Researcher: The target is a DUF4318 domain-containing protein from Clostridium, possibly just one domain of it: MKLFRKTFVVELKDSLQYPSANTICDTILKQESNVEFISKEKPVIFKLDNVIYEVKITMARGGYELACKEIK

The starting design is a 91-residue minibinder: SEEELLEIEFEYMGIMMDNLEKSGLSDAEIREVNEAFFAARGVLLEEYEREIEEAEEASEEEEAEYFRPFMRRLLRIFLRLIEEAKRRKNQ

This is the structural model for those sequences.
């Protein structure tokens, strides 16, 4: 049986600036209220609905965005 | 594979961000660099997507062979934009 890792994207308010750790954490908190941060420094790591995510900064077509990738 | 392409992108983006951090540019100058970069990337991304479409029978390994040169071109553009911004700063 194959395991599938969850990944979802969070938009940045200012996608033309490379986000700081504080900006990442603030952005995630505004989107989800039930988040527990495991690391508030890069790499930012948080728990949501019993899933642990690591935040990666990626490039969208028009700017930076956050890719939250499940880690095991 | 999508995971492989993301890892390649992360590698090159790491290099780009390291150079940007060491550049000494202001937040306003960094925004200008990023704005110009994403504009150039949009054009090159269309070219890349056409190349991949024309190589329709390419294996997953062959996808990375097209993606690495694409990311390398983006890196060169990004570094050039940083250098140009630094030269304007010193005038």
């Amino acid at each position: 049986m194959k395991l599938f890792r969850k990944t979802f994207v969070v938009e940045l308010k200012d996608s033309l600036q490379y986000p700081s750790a504080n900006t990442i954490c603030d952005t995630i908190l505004k989107q989800e209220s039930n988040v527990e941060f495991i690391s508030k420094e890069k790499p930012v790591i948080f728990k949501l609905d019993n899933v642990i995510y690591e935040v990666k900064i990626t490039m969208a077509r028009g700017g930076y965005e956050l890719a939250c990738k499940e880690i095991k | 594979s999508e995971e492989e392409l993301l890892e390649i992108e992360f590698e090159y983006m790491g290099i780009m961000m390291d150079n940007l951090e060491k550049s000494g540019l202001s937040d306003a100058e960094i925004r200008e660099v990023n704005e110009a970069f994403f504009a150039a990337r949009g054009v090159l991304l269309e070219e890349y997507e056409r190349e991949i479409e024309e190589a329709e029978e390419a294996s997953e390994e062959e996808e990375a062979e097209y993606f690495r040169p694409f990311m390398r071109r983006l890196l060169r553009i990004f570094l050039r934009l940083i250098e140009e911004a630094k030269r304007r700063k010193n005038q």

Where does it sit?

Modeller: Its first two helices lie across target strand residues, including I57 to A60 and Y64, and reach loops carrying D14, L16, Y18 and R61. Every structure and every gain, loss or tie here is computed, not measured. Each mutant is compared with the parent sequence, meaning the best design so far.

Researcher: Binder N34, in helix 2, hydrogen-bonds to the target's L16 backbone and to Y64, which it also lies against. Would N34L outcompete the parent sequence?

Modeller: No, it is predicted to lose badly. No reliable pose emerges. Leucine is similar in size but cannot make those hydrogen bonds, which probably help position the helix.

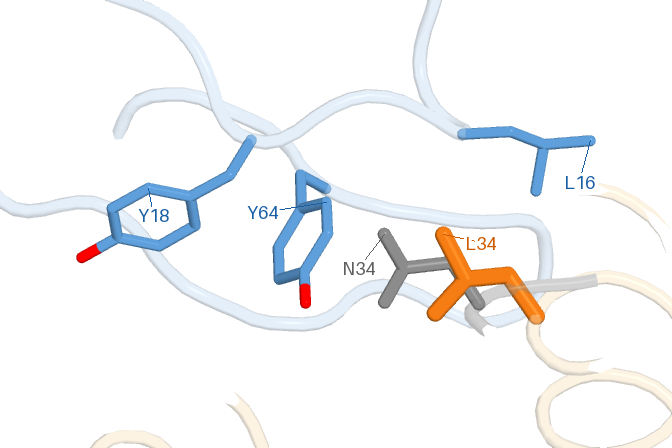
N34L near target L16, Y18 and Y64, with the old side chain gray, the new one orange and target residues blue. Each close-up shows one of several predicted models, with close polar atoms joined by dashes; some don't hold up in repeat predictions, and the text doesn't count them.

Researcher: Binder F38, one turn along, rests against target M59, G62, G63 and Y64. Would you keep F38L or drop it?

Modeller: Drop it; predicted binding suffers. Its placement is uncertain. Glycines leave backbone exposed, and a flat ring likely covers that better than a branched leucine.

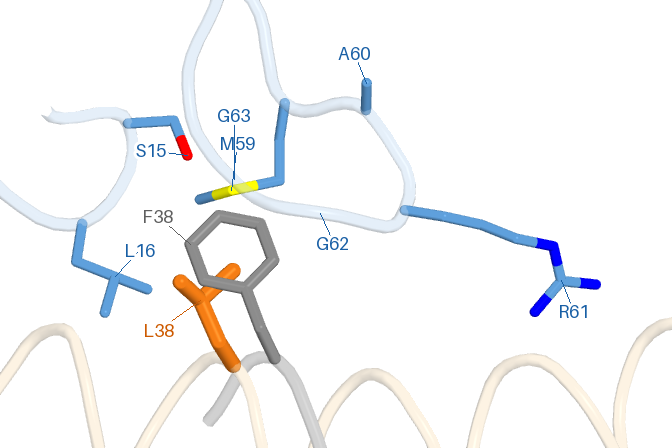
F38L near target L16 and M59 to G63.

Researcher: Back at binder N34, with its bonds to target L16 and Y64, does N34M improve binding?

Modeller: No, predicted binding declines, though less than with leucine. The pose is again unreliable. Methionine's flexibility may ease the fit, but it cannot replace the amide's hydrogen bonds either.

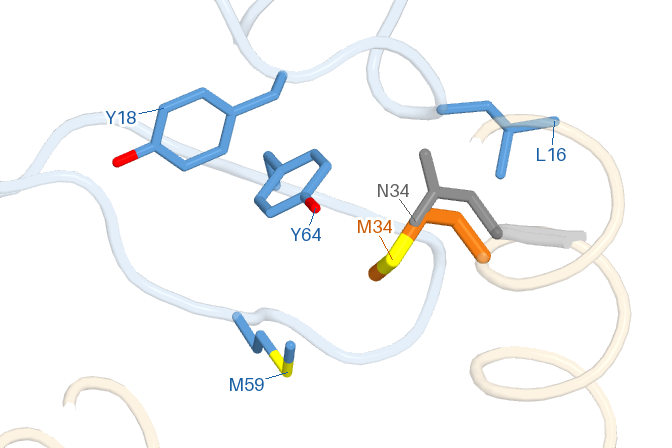
N34M near target L16, Y18, M59 and Y64.

Researcher: Binder D27, in helix 2, only grazes target Q17. Does D27N raise, lower or preserve binding?

Modeller: It preserves it, in the prediction. Asparagine makes no lasting target contact, so the charge here seems dispensable.

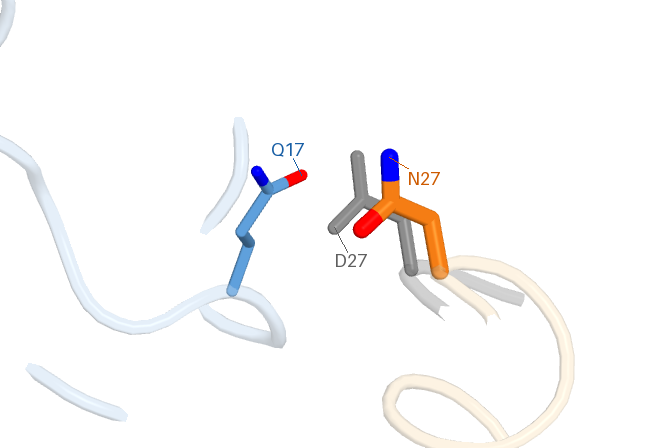
D27N near target Q17.

Researcher: Binder R41, in helix 2, lies against target M59 and hydrogen-bonds to the A60 backbone. Is R41Y a tighter or looser binder?

Modeller: Tighter, as modelled, so it becomes the parent sequence. Tyrosine hydrogen-bonds to the target's M59 backbone and contacts M59, A60 and R61, while binder F38 loses touch with G62. The rigid ring probably covers this stretch better, and it removes a positive charge near target R61.

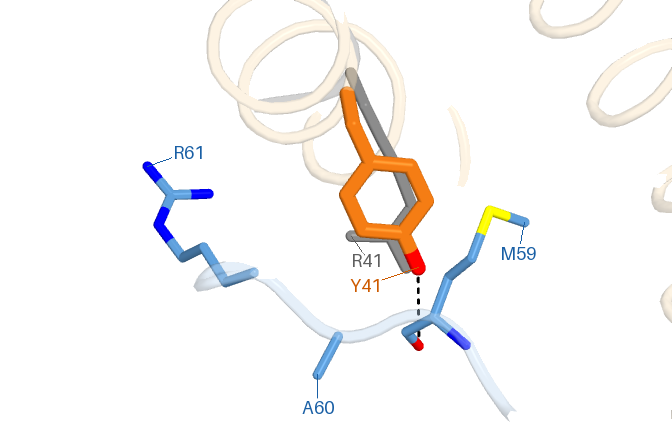
R41Y near target M59, A60 and R61.

Researcher: Binder E35, in helix 2, leans on target L16. Tell me what E35T does to affinity.

Modeller: Predicted affinity stays about the same. The shorter threonine scarcely reaches L16, suggesting that this contact contributes little.

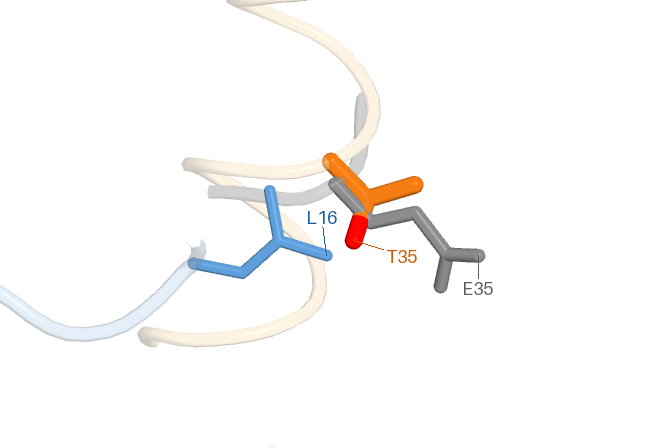
E35T near target L16.

Researcher: In this parent sequence, E9 of helix 1 touches target T58 and M59 and hydrogen-bonds to the M59 backbone. Would E9H outcompete it?

Modeller: No, it would plausibly lose. Histidine retains only the T58 contact. Target M59 gains binder M16 as a neighbour but loses binder M71. The ring may be unable to reach the backbone as glutamate does.

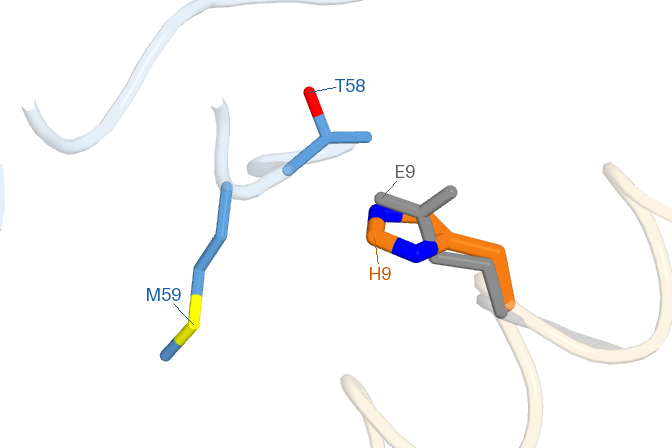
E9H near target T58 and M59, with the old binder laid onto the new pose.

Researcher: Binder F38 now contacts target L16, M59, G63 and Y64. Keep F38A or drop it?

Modeller: Drop it; predicted binding falls sharply. There is no dependable pose. Removing the ring presumably leaves a hollow in the interface, which fits the milder loss with leucine.

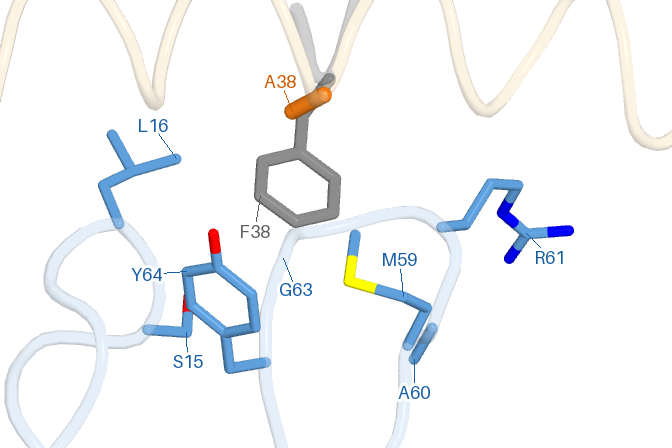
F38A near target L16, M59, G63 and Y64.

Researcher: Binder E46, in helix 2, forms a salt bridge with target R61. Does E46P improve binding?

Modeller: No, predicted binding is on a par. Proline hardly touches R61, so that bridge appears optional. Proline also tends to disrupt helices, and the contacts don't explain why it is tolerated.

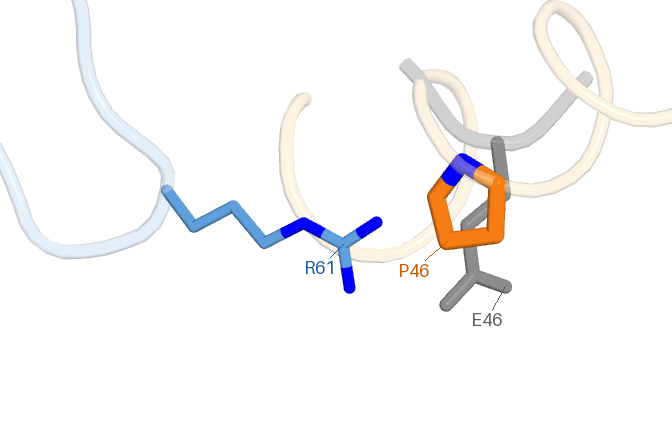
E46P near target R61.

Researcher: Consider M13A, in helix 1, where the binder's methionine presses on target T58, M59 and Y64. Does it raise, lower or preserve binding?

Modeller: It raises predicted binding greatly, and this mutant becomes the parent sequence. Alanine touches only M59, but binder F10 gains target A67 and K69, and binder M16 gains M59. Binder E9 gives up its hydrogen bond and contact with M59, and E35 leaves target L16. Methionine was probably too bulky, and trimming it lets the helix settle differently against the strands.

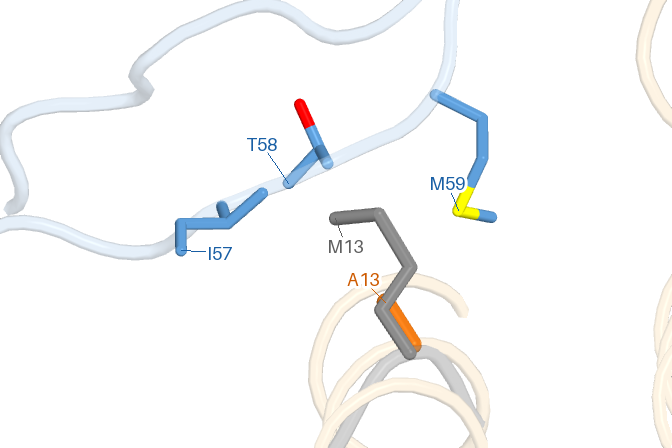
M13A near target I57, T58 and M59, with the old binder laid onto the new pose.

Researcher: Binder S26 sits in a loop without sustained target contact. Is S26N tighter or looser?

Modeller: Neither; predicted affinity matches the parent sequence. Asparagine also stays clear of the target, as expected for a polar swap outside the interface.

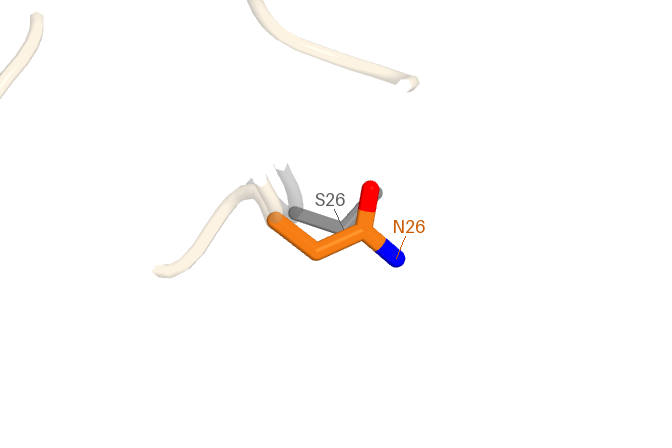
S26N, with no target residue close enough to draw.

Researcher: Binder Y41 lies along target M59, A60 and R61. What does the reversion Y41R do to affinity?

Modeller: It lowers predicted affinity steeply, leaving no trustworthy pose. With A13 present, tyrosine is still favored, likely for its ring packing and lack of charge beside target R61.

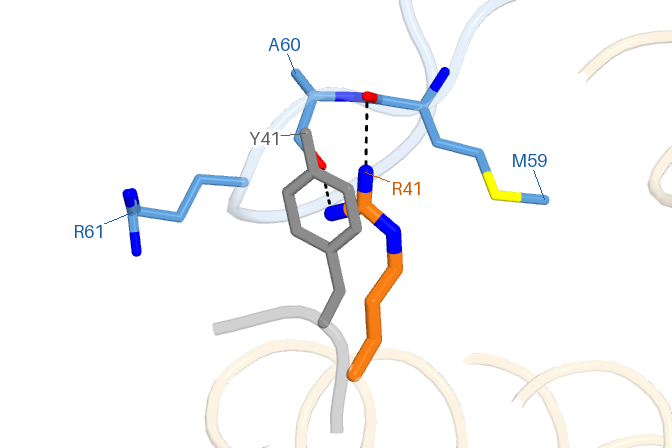
Y41R near target M59, A60 and R61.

Researcher: Binder R88, in helix 3, has no persistent contact with the target. Would R88K outcompete the parent sequence?

Modeller: Plausibly not; the predictions look evenly matched. Lysine keeps the charge and likewise doesn't engage the target.

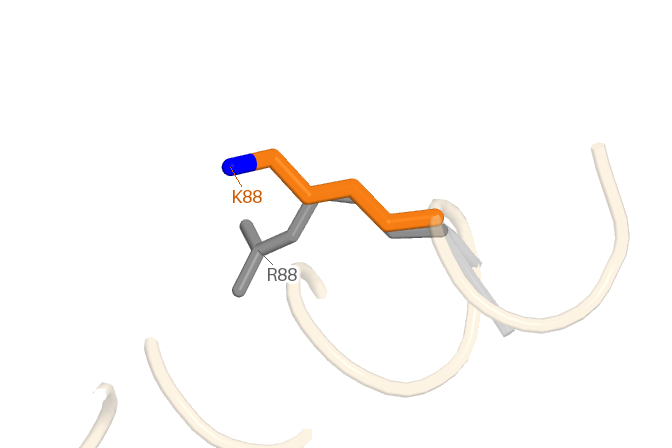
R88K, with no target residue close enough to draw.

Researcher: Binder F10, in helix 1, now nestles against target K56, T58, A67 and K69. Keep F10M or drop it?

Modeller: Drop it; predicted binding suffers heavily. Methionine touches only K56. Binder A13, M17 and L20 lose target M59, I57 and Y18 respectively, although binder E9 regains its M59 backbone bond and E35 returns to target L16. The ring probably anchors helix 1, spanning a patch that a slender chain cannot.

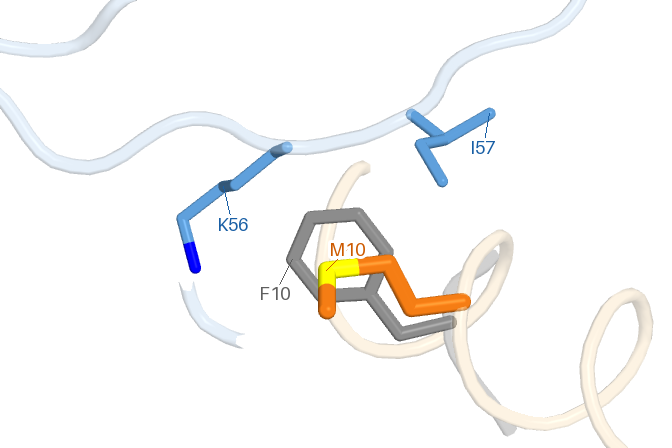
F10M near target K56 and I57, with the old binder laid onto the new pose.

Researcher: With binder F10 on those same four target residues, does F10Y improve binding?

Modeller: No, predicted binding declines, though less than with methionine. Tyrosine keeps target K56, T58 and K69 but loses A67. Binder A13 leaves target M59, while binder E46 gains a salt bridge with R61. The ring seems to preserve much of the fit, but the hydroxyl may crowd a spot suited to a nonpolar edge.

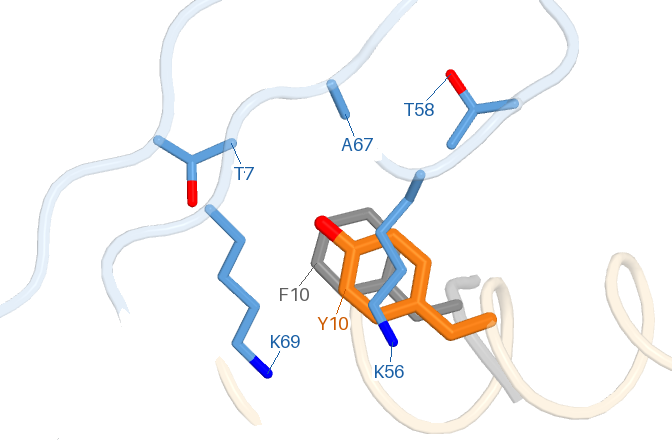
F10Y near target T7, K56, T58, A67 and K69.

Researcher: Binder G14, in helix 1, makes no regular target contact. Does G14E raise, lower or preserve binding?

Modeller: Modelled binding is preserved. Glutamate forms a salt bridge with target K56 but also approaches the negative target E54, so attraction and repulsion may cancel.

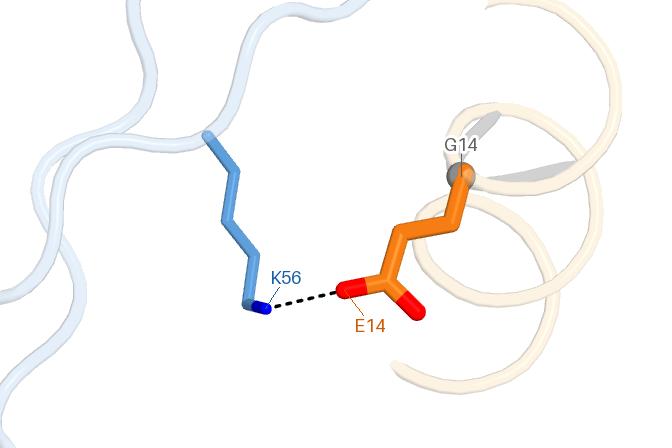
G14E near target K56.

Researcher: Binder R31, in helix 2, has a salt bridge with target D14. Is R31E tighter or looser?

Modeller: Looser, by the prediction. Glutamate holds no stable target contact, and binder F38 loses its contact with target G62. Reversing the charge removes the bridge and probably repels D14.

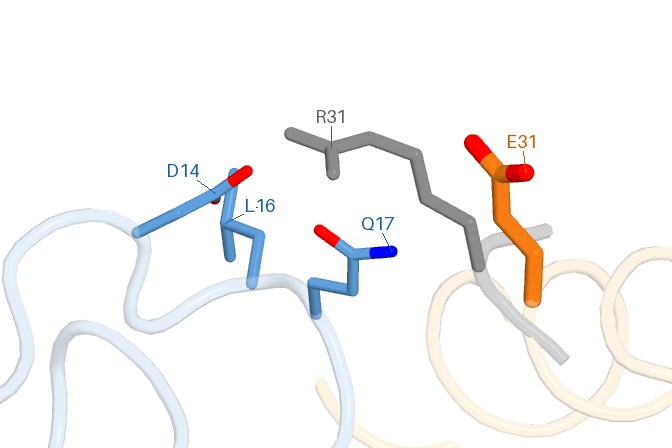
R31E near target D14, L16 and Q17.

Researcher: Binder F78, in helix 3, just brushes target Y64. Tell me what F78R does to affinity.

Modeller: It lowers predicted affinity drastically, with no credible pose. So slight a contact doesn't explain that. F78 may belong to the binder's core, where a charge would disturb the helices that face the target.

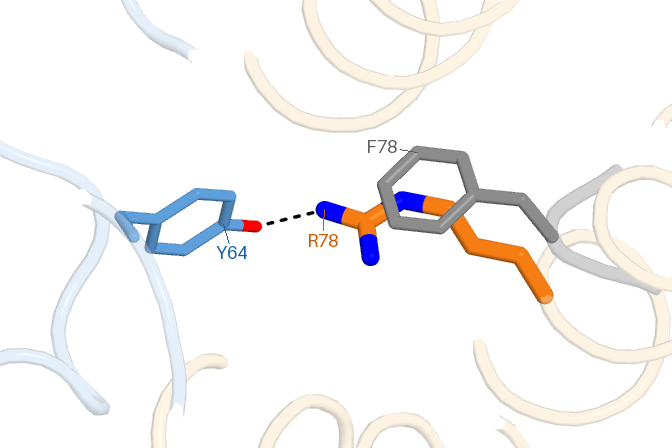
F78R near target Y64.

Researcher: Which design comes out best overall?

Modeller: M13A+R41Y, which has a confidently modelled interface and is predicted to bind far better than the start: SEEELLEIEFEYAGIMMDNLEKSGLSDAEIREVNEAFFAAYGVLLEEYEREIEEAEEASEEEEAEYFRPFMRRLLRIFLRLIEEAKRRKNQ

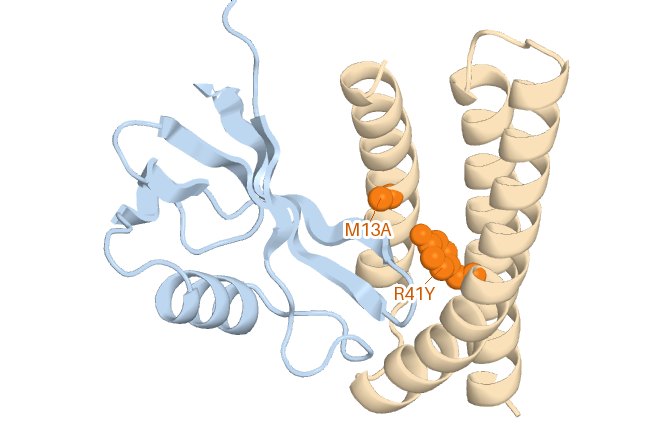
The whole final complex, with the target pale blue, the binder pale orange and the side chains that differ from the start as orange spheres.

Researcher: What does this target want from a binder?

Modeller: The predictions favor three aromatic side chains on the binder: F10 against target K56, T58, A67 and K69; F38 over L16, M59 and G62 to Y64; and Y41 along M59 to R61. They also favor a small residue at binder position 13, where alanine far outdoes methionine beside target M59. Binder M16 and F37 help surround M59, and M17, L20 and E21 meet target Y18, though no mutant tests these.

The favored polar partners are binder N34, hydrogen-bonding to target Y64 and the L16 backbone, and a positive R31 facing target D14. Binder positions 14, 26, 27, 35, 46 and 88 tolerate the mutations tried, so gaining or losing a peripheral salt bridge need not matter.

On the binder, the predictions argue against nonpolar replacements for N34, swapping out any of the three rings, adding a hydroxyl to F10, and a negative charge at 31. Histidine at 9 also fares poorly, though it is tested only with M13 present. Keep F78 too, since a residue that hardly meets the target may still support those that do.